The target was the bacterial enzyme 3-oxoacyl-(acyl-carrier-protein) reductase.

Target sequence: MRARGWGRIVNISSVAARTAGVVGVHYNAAKAGLEGLTRGYAARLASAGITVNAIAPGPIDTDMAEPLRHTEAFKRIPVGRLGAPTEVAQAVLMVLANAFLTGQTIGVNGGVRLD

Starting nanobody, numbered sequentially along the chain: QVQLVESGGGPVEAGGSLRLSCAASGRTDSIDIMAWFRQAPGKEREFLSVLLVRFGLSSIADSVKGRFTMSRDPAKITVYLQMNGLKPEDTAVYYCAATRIRDGLIILGVEGFNDWGQGTQVTVSS

All structures and changes in binding described here were predicted by computation, and none was measured.

## Step 1: Leu52, Leu105 and Leu108

The binder's Leu52 was changed to Glu, Leu105 to Met and Leu108 to Phe. Leu52, in CDR2, had rested on the target's helical Ala89 and Leu93. In CDR3, Leu105 had grazed target strand residues Ile9, Val10 and Asn11, while Leu108 lay against Trp6, Arg8 and Leu96 and shared a backbone hydrogen bond with Arg8.

The prediction was that binding went down, so the starting design remained the incumbent. Phe108 additionally reached the target's Val10 and Val92, and Met105 settled against Ile9 and Asn11. However, Glu52 only brushed Ala89, the pose shifted, and the binder's Phe55 left Ala89. Placing a charge on a nonpolar helix face may have outweighed the added contacts.

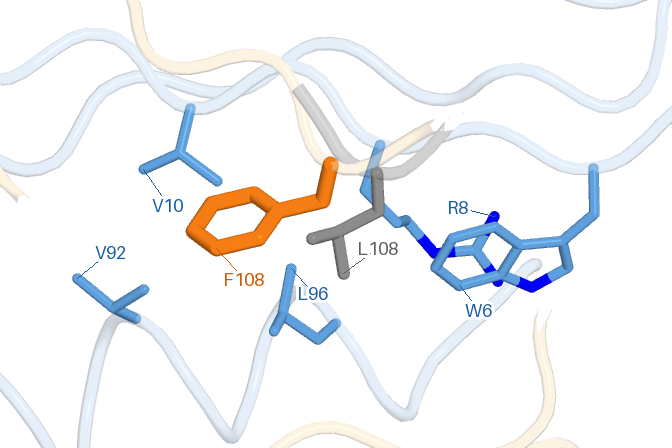
Leu108 to Phe, with the old side chain in gray, the new one in orange, and target residues Trp6, Arg8, Val10, Val92 and Leu96 in blue. The close-ups each come from a single predicted structure, whose polar contacts are dashed; the text follows the consensus of the predictions, so the two can differ.

## Step 2: Asp103 and Gly104

In CDR3, Asp103 was changed to Ile and Gly104 to Glu. Asp103 had skimmed the target's Ile12, with which Gly104 made a backbone hydrogen bond.

This variant was expected to bind less tightly than the incumbent. Glu104 kept the bond, leaned on Ile12 and formed a salt bridge with the target's Lys31, while Ile103 found no stable partner. An unpartnered hydrophobic side chain may have been costly, and salt bridges often barely repay the water they displace.

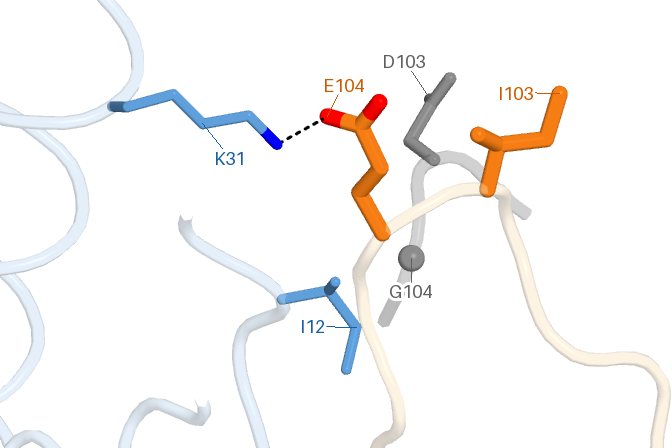
Asp103 to Ile and Gly104 to Glu, with target Ile12 and Lys31.

## Step 3: Leu108 and Gly109

The replacements were Leu108 to Trp and Gly109 to Leu. Leu108 had sat against the target's Trp6, Arg8 and Leu96, and Gly109 had lightly touched its Met1.

The modelled effect on binding was unfavorable. Trp108 extended to the target's Val10 and Val92, and Leu109 reached its Gly7 and Ile50. The added contacts did not explain the loss, although both designs with an aromatic residue at 108 had fared worse, hinting at crowding.

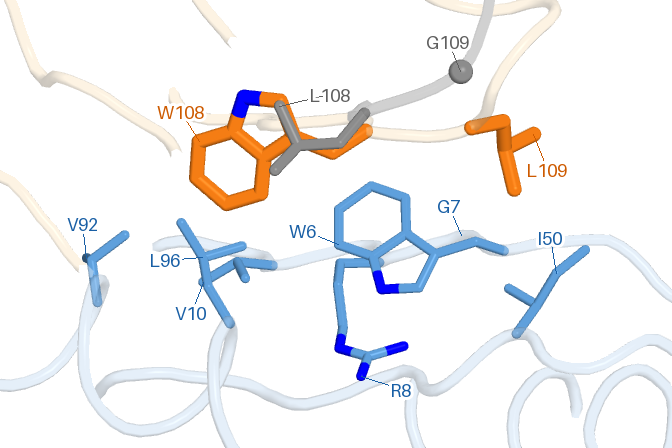
Leu108 to Trp and Gly109 to Leu, with target Trp6, Gly7, Arg8, Val10, Ile50, Val92 and Leu96.

## Step 4: Leu57, Ile106 and Leu108

Leu57 was changed to Met, Ile106 to Val and Leu108 to Ile. Leu57, in CDR2, had covered the target's Ala89 and Leu93. Ile106 had made a backbone hydrogen bond with target Val10, and Leu108 had lain against Trp6, Arg8 and Leu96.

Predicted binding went up, and this design became the incumbent. Met57 also reached the target's Gln90, Val106 nestled against Val10, and Ile108 gave up packing with Arg8 while keeping their backbone bond. Flexible methionine may have followed the helix better, and β-branched isoleucine suits a strand, but no replacement was tested alone.

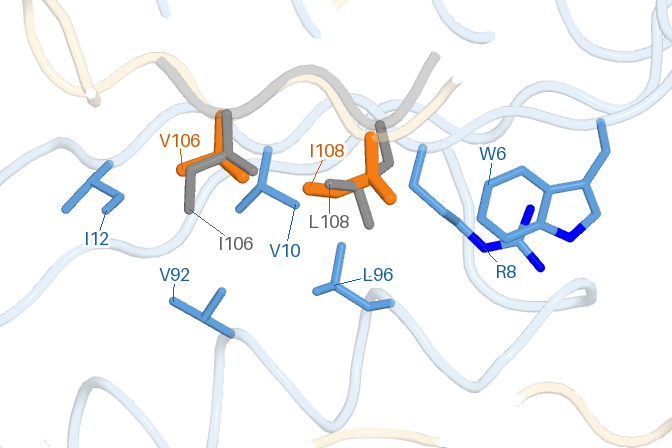
Leu108 to Ile and Ile106 to Val, with target Trp6, Arg8, Val10, Ile12, Val92 and Leu96.

## Step 5: Val50 and Leu105

The binder's Val50 was changed to Thr and Leu105 to Phe. Val50, in CDR2, had brushed the target's Leu96, and Leu105 had grazed Ile9, Val10 and Asn11.

The variant was expected to hold the target less tightly than the incumbent. Thr50 stayed marginal, and Phe105 leaned on Asn11 alone. A hydroxyl near a leucine, or a rigid ring beside the strand, could have been responsible.

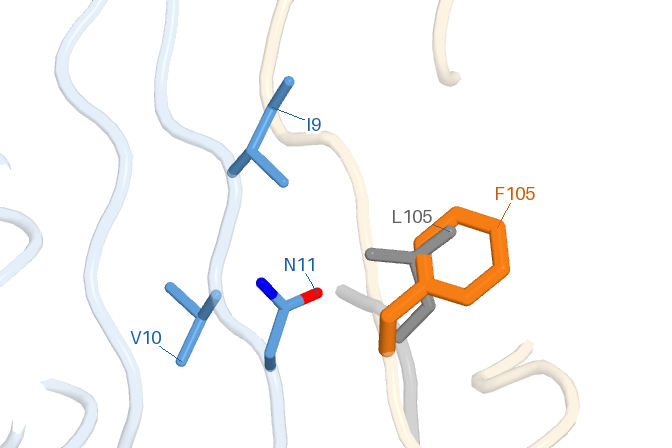
Leu105 to Phe, with target Ile9, Val10 and Asn11.

## Step 6: Ser58, Val106 and Ile108

Ser58 was changed to Gly, Val106 to Ile and Ile108 to Leu. Ser58, in CDR2, had skimmed the target's Leu93, Val106 had rested on Val10, and Ile108 on Trp6 and Leu96.

The computed effect was about neutral, and the incumbent stayed. Gly58 remained peripheral, Ile106 lost the packing with Val10, and Leu108 regained that with Arg8. Both backbone bonds survived. Undoing these CDR3 replacements cost little, suggesting that Met57 had mattered in step 4, though Gly58 clouded the comparison.

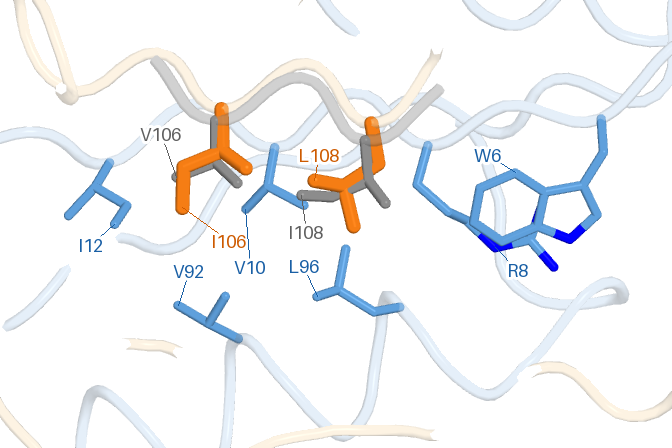
Ile108 to Leu and Val106 to Ile, with target Trp6, Arg8, Val10, Ile12, Val92 and Leu96.

## Step 7: Val106 and Ile107

The replacements were Val106 to Ile and Ile107 to Glu. Val106 had packed and hydrogen-bonded with the target's Val10, and Ile107 had lain against its Ile9.

The call was for stronger predicted binding, making this the new incumbent. Ile106 kept the backbone bond and reached the target's Val92, while Glu107 only brushed Arg8 and Ile9. The reach toward the helix may have helped. So might a negative charge near an arginine, although no salt bridge appeared.

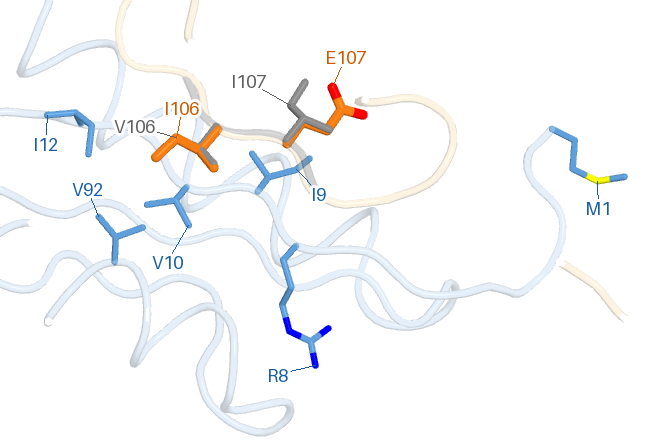
Val106 to Ile and Ile107 to Glu, with target Met1, Arg8, Ile9, Val10, Ile12 and Val92.

## Step 8: Glu107 and Gly109

Glu107 was changed to Val and Gly109 to Ser. Glu107 had grazed the target's Arg8 and Ile9, and Gly109 its Trp6.

This variant was expected to bind about as well as the incumbent, which was kept. Val107 settled against the target's Met1 and Ile9, and Ser109 skimmed Met1, Trp6 and Gly7. The charge at 107 seemed dispensable, perhaps because nonpolar contact could substitute for it.

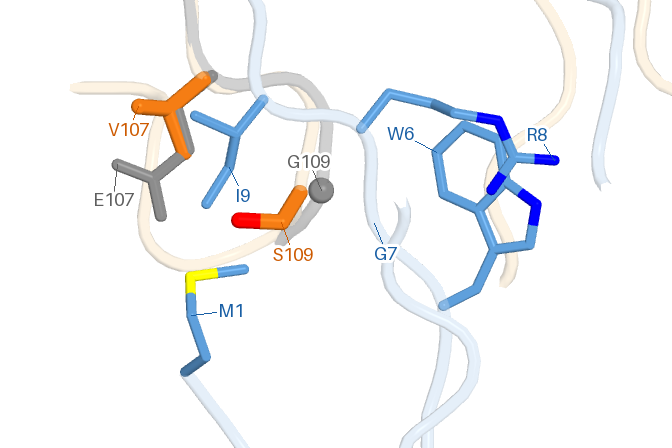
Glu107 to Val and Gly109 to Ser, with target Met1, Trp6, Gly7, Arg8 and Ile9.

## Step 9: Phe55 and Ile108

Phe55 was changed to Ile and Ile108 to Leu. Phe55, in CDR2, had covered the target's helical Pro85, Thr86 and Ala89, and Ile108 had rested on Trp6 and Leu96.

The predicted effect was strongly unfavorable. Ile55 met the same partners and Leu108 added Arg8, but the binder's Met57 lost Ala89 and its Ile106 lost Val92. Because Leu108 had been tolerated in step 6, suspicion fell on losing the ring at 55, whose broad face may have seated the binder on the helix.

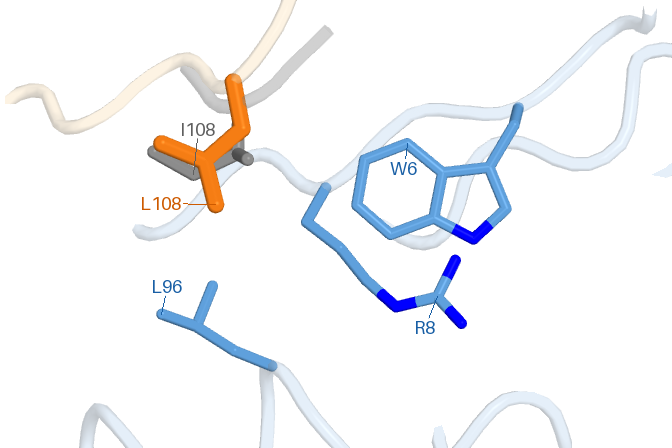
Ile108 to Leu, with target Trp6, Arg8 and Leu96.

## Step 10: Met57, Ser58 and Glu107

The replacements were Met57 to Arg, Ser58 to Tyr and Glu107 to Gln. Met57 had spanned the target's Ala89, Gln90 and Leu93. Ser58 had brushed Leu93, and Glu107 had brushed Arg8 and Ile9.

Binding went down in the prediction. Arg57 retained only Leu93, while Tyr58 and Gln107 stayed marginal. A charged side chain probably suited this largely nonpolar patch less well than methionine.

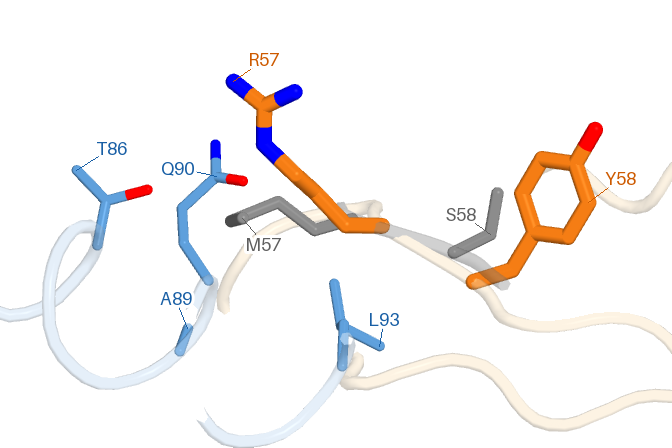
Met57 to Arg and Ser58 to Tyr, with target Thr86, Ala89, Gln90 and Leu93.

## Step 11: Gly104 and Glu107

Gly104 was changed to Ser and Glu107 to Val. Gly104 had made its backbone bond with the target's Ile12, and Glu107 had skimmed Arg8 and Ile9.

The variant was expected to roughly match the incumbent in binding, and was not adopted. Ser104 kept the bond, leaned on Ile12 and hydrogen-bonded to the target's Lys31. Val107 again met Met1 and Ile9. As in step 2, engaging Lys31 brought no evident gain, possibly because water satisfies that lysine equally well.

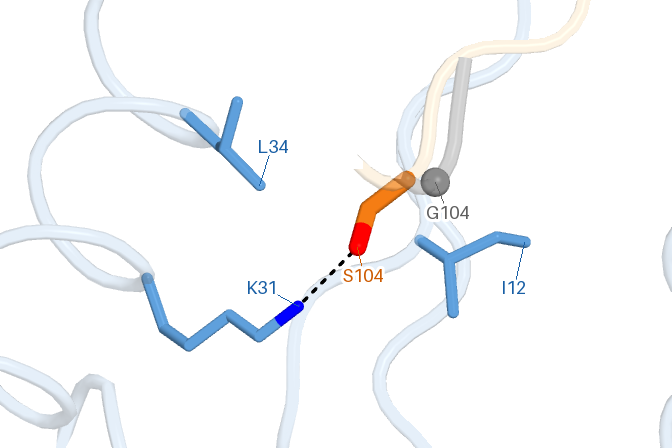
Gly104 to Ser, with target Ile12, Lys31 and Leu34.

## Step 12: Ser59 and Glu107

Ser59 was changed to Pro and Glu107 to Ser. Ser59, in CDR2, had grazed the target's Leu93 and Ala97, and Glu107 its Arg8 and Ile9.

The modelled effect on binding was markedly unfavorable. Pro59 had no lasting target contact, and Ser107 remained peripheral. Such light contacts hardly explained the loss. Proline, which restricts the backbone and lacks an amide hydrogen, may have distorted CDR2.

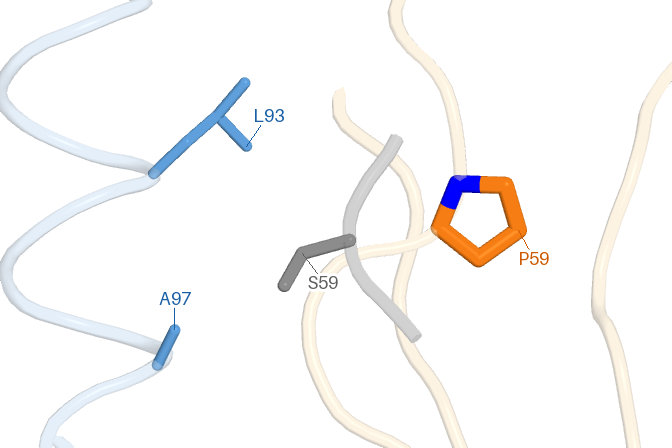
Ser59 to Pro, with target Leu93 and Ala97.

## Step 13: Ser58 and Gly109

The replacements were Ser58 to Ala and Gly109 to Asp. Ser58 had lightly touched the target's Leu93, and Gly109 its Trp6.

Predicted binding was essentially flat, leaving the incumbent in place. Both new residues kept those faint contacts, and the binder's Ile108 picked up target Arg8. These edge positions appeared to accept small side chains readily.

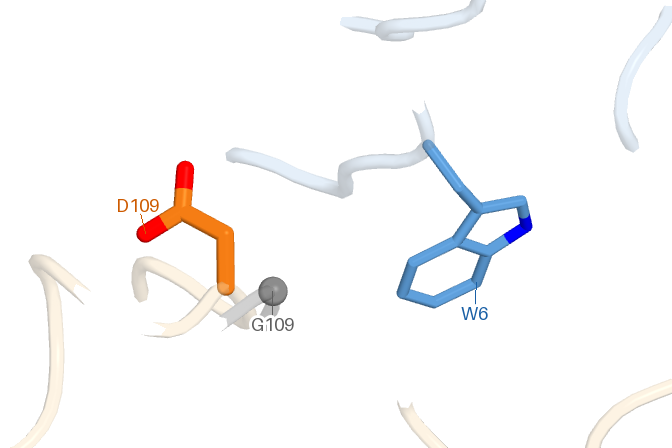
Gly109 to Asp, with target Trp6.

## Step 14: Phe55 and Ser59

Phe55 was changed to Tyr and Ser59 to Asp. Phe55 had covered the target's Pro85, Thr86 and Ala89, and Ser59 had skimmed Leu93 and Ala97.

This variant was expected to bind far less tightly than the incumbent. Tyr55 lost Thr86, and Asp59 still brushed the same nonpolar residues. Either the added hydroxyl or the charge could have clashed with the helix surface, and both positions had figured in earlier large losses.

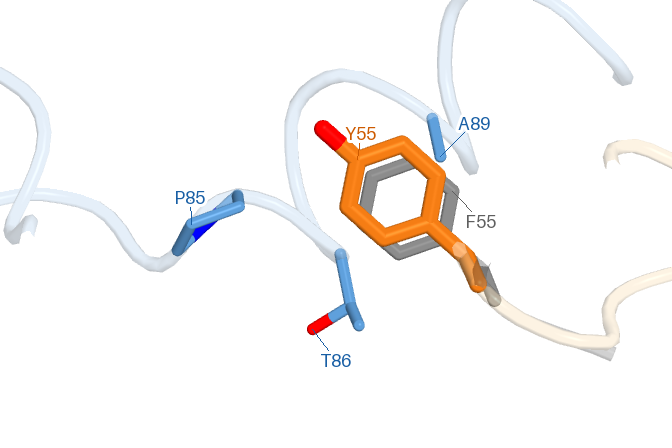
Phe55 to Tyr, with target Pro85, Thr86 and Ala89.

## Step 15: Leu105 and Gly109

Leu105 was changed to Ile and Gly109 to Ser. Leu105 had grazed the target's Ile9, Val10 and Asn11, and Gly109 its Trp6.

The computed effect was favorable, and the variant became the incumbent. Ile105 kept the same light contacts, Ser109 also brushed target Gly7, and the binder's Glu107 now rested against Ile9. Ser109 had been part of a neutral pair in step 8, so β-branched Ile105 may have helped by steadying the strand, though it was not isolated.

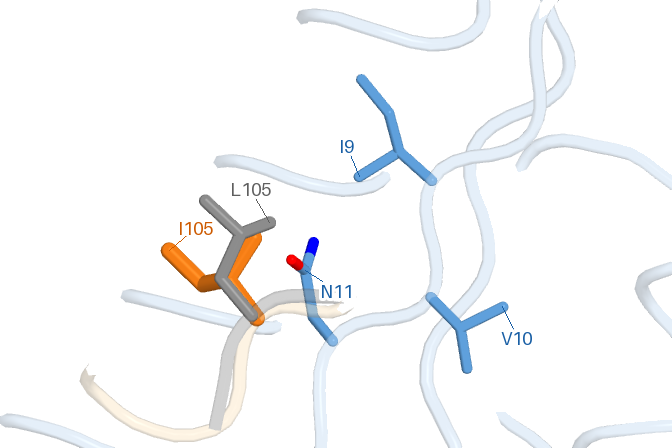
Leu105 to Ile, with target Ile9, Val10 and Asn11.

## What the predictions favored

The best design came from step 15 and carried Leu57 to Met, Leu105 to Ile, Ile107 to Glu, Leu108 to Ile and Gly109 to Ser. It was predicted to bind far better than the start, with a confidently modelled interface.

Final sequence: QVQLVESGGGPVEAGGSLRLSCAASGRTDSIDIMAWFRQAPGKEREFLSVLLVRFGMSSIADSVKGRFTMSRDPAKITVYLQMNGLKPEDTAVYYCAATRIRDGIIEISVEGFNDWGQGTQVTVSS

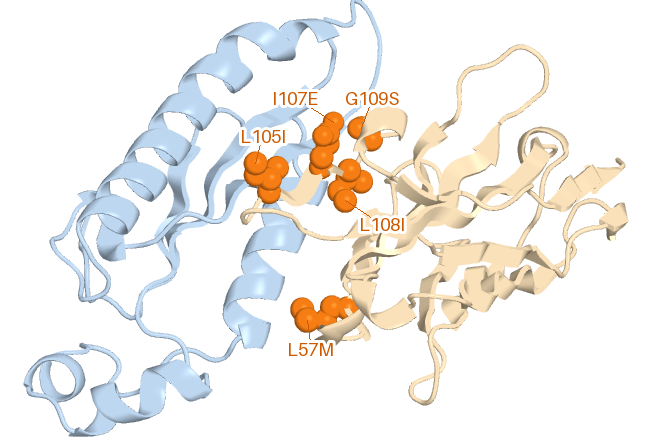
The whole final complex, with the target in pale blue, the binder in pale orange and the side chains that differ from the start as orange spheres.

The predictions favored a binder that paired CDR3 with the target's strand, through backbone bonds from binder positions 104, 106 and 108 to target Ile12, Val10 and Arg8. Gly or Ser suited 104, and medium aliphatic side chains suited 105, 106 and 108, with Ile at each in the best design. Position 107 accepted Glu or Val, and 109 accepted small residues.

Against the target's helix, the predictions favored nonpolar CDR2 side chains: Leu52 on Ala89 and Leu93, Phe55 on Pro85, Thr86 and Ala89, and Met57 stretching from Thr86 to Leu93. The binder's framework Phe47 covered target Trp6 in both the starting and final designs.

Although replacements were never tested singly, the predictions argued against charges at binder positions 52, 57 and 59, proline at 59, replacing Phe55, and aromatic rings at 105 or 108. Additional contacts alone were a poor guide to predicted affinity.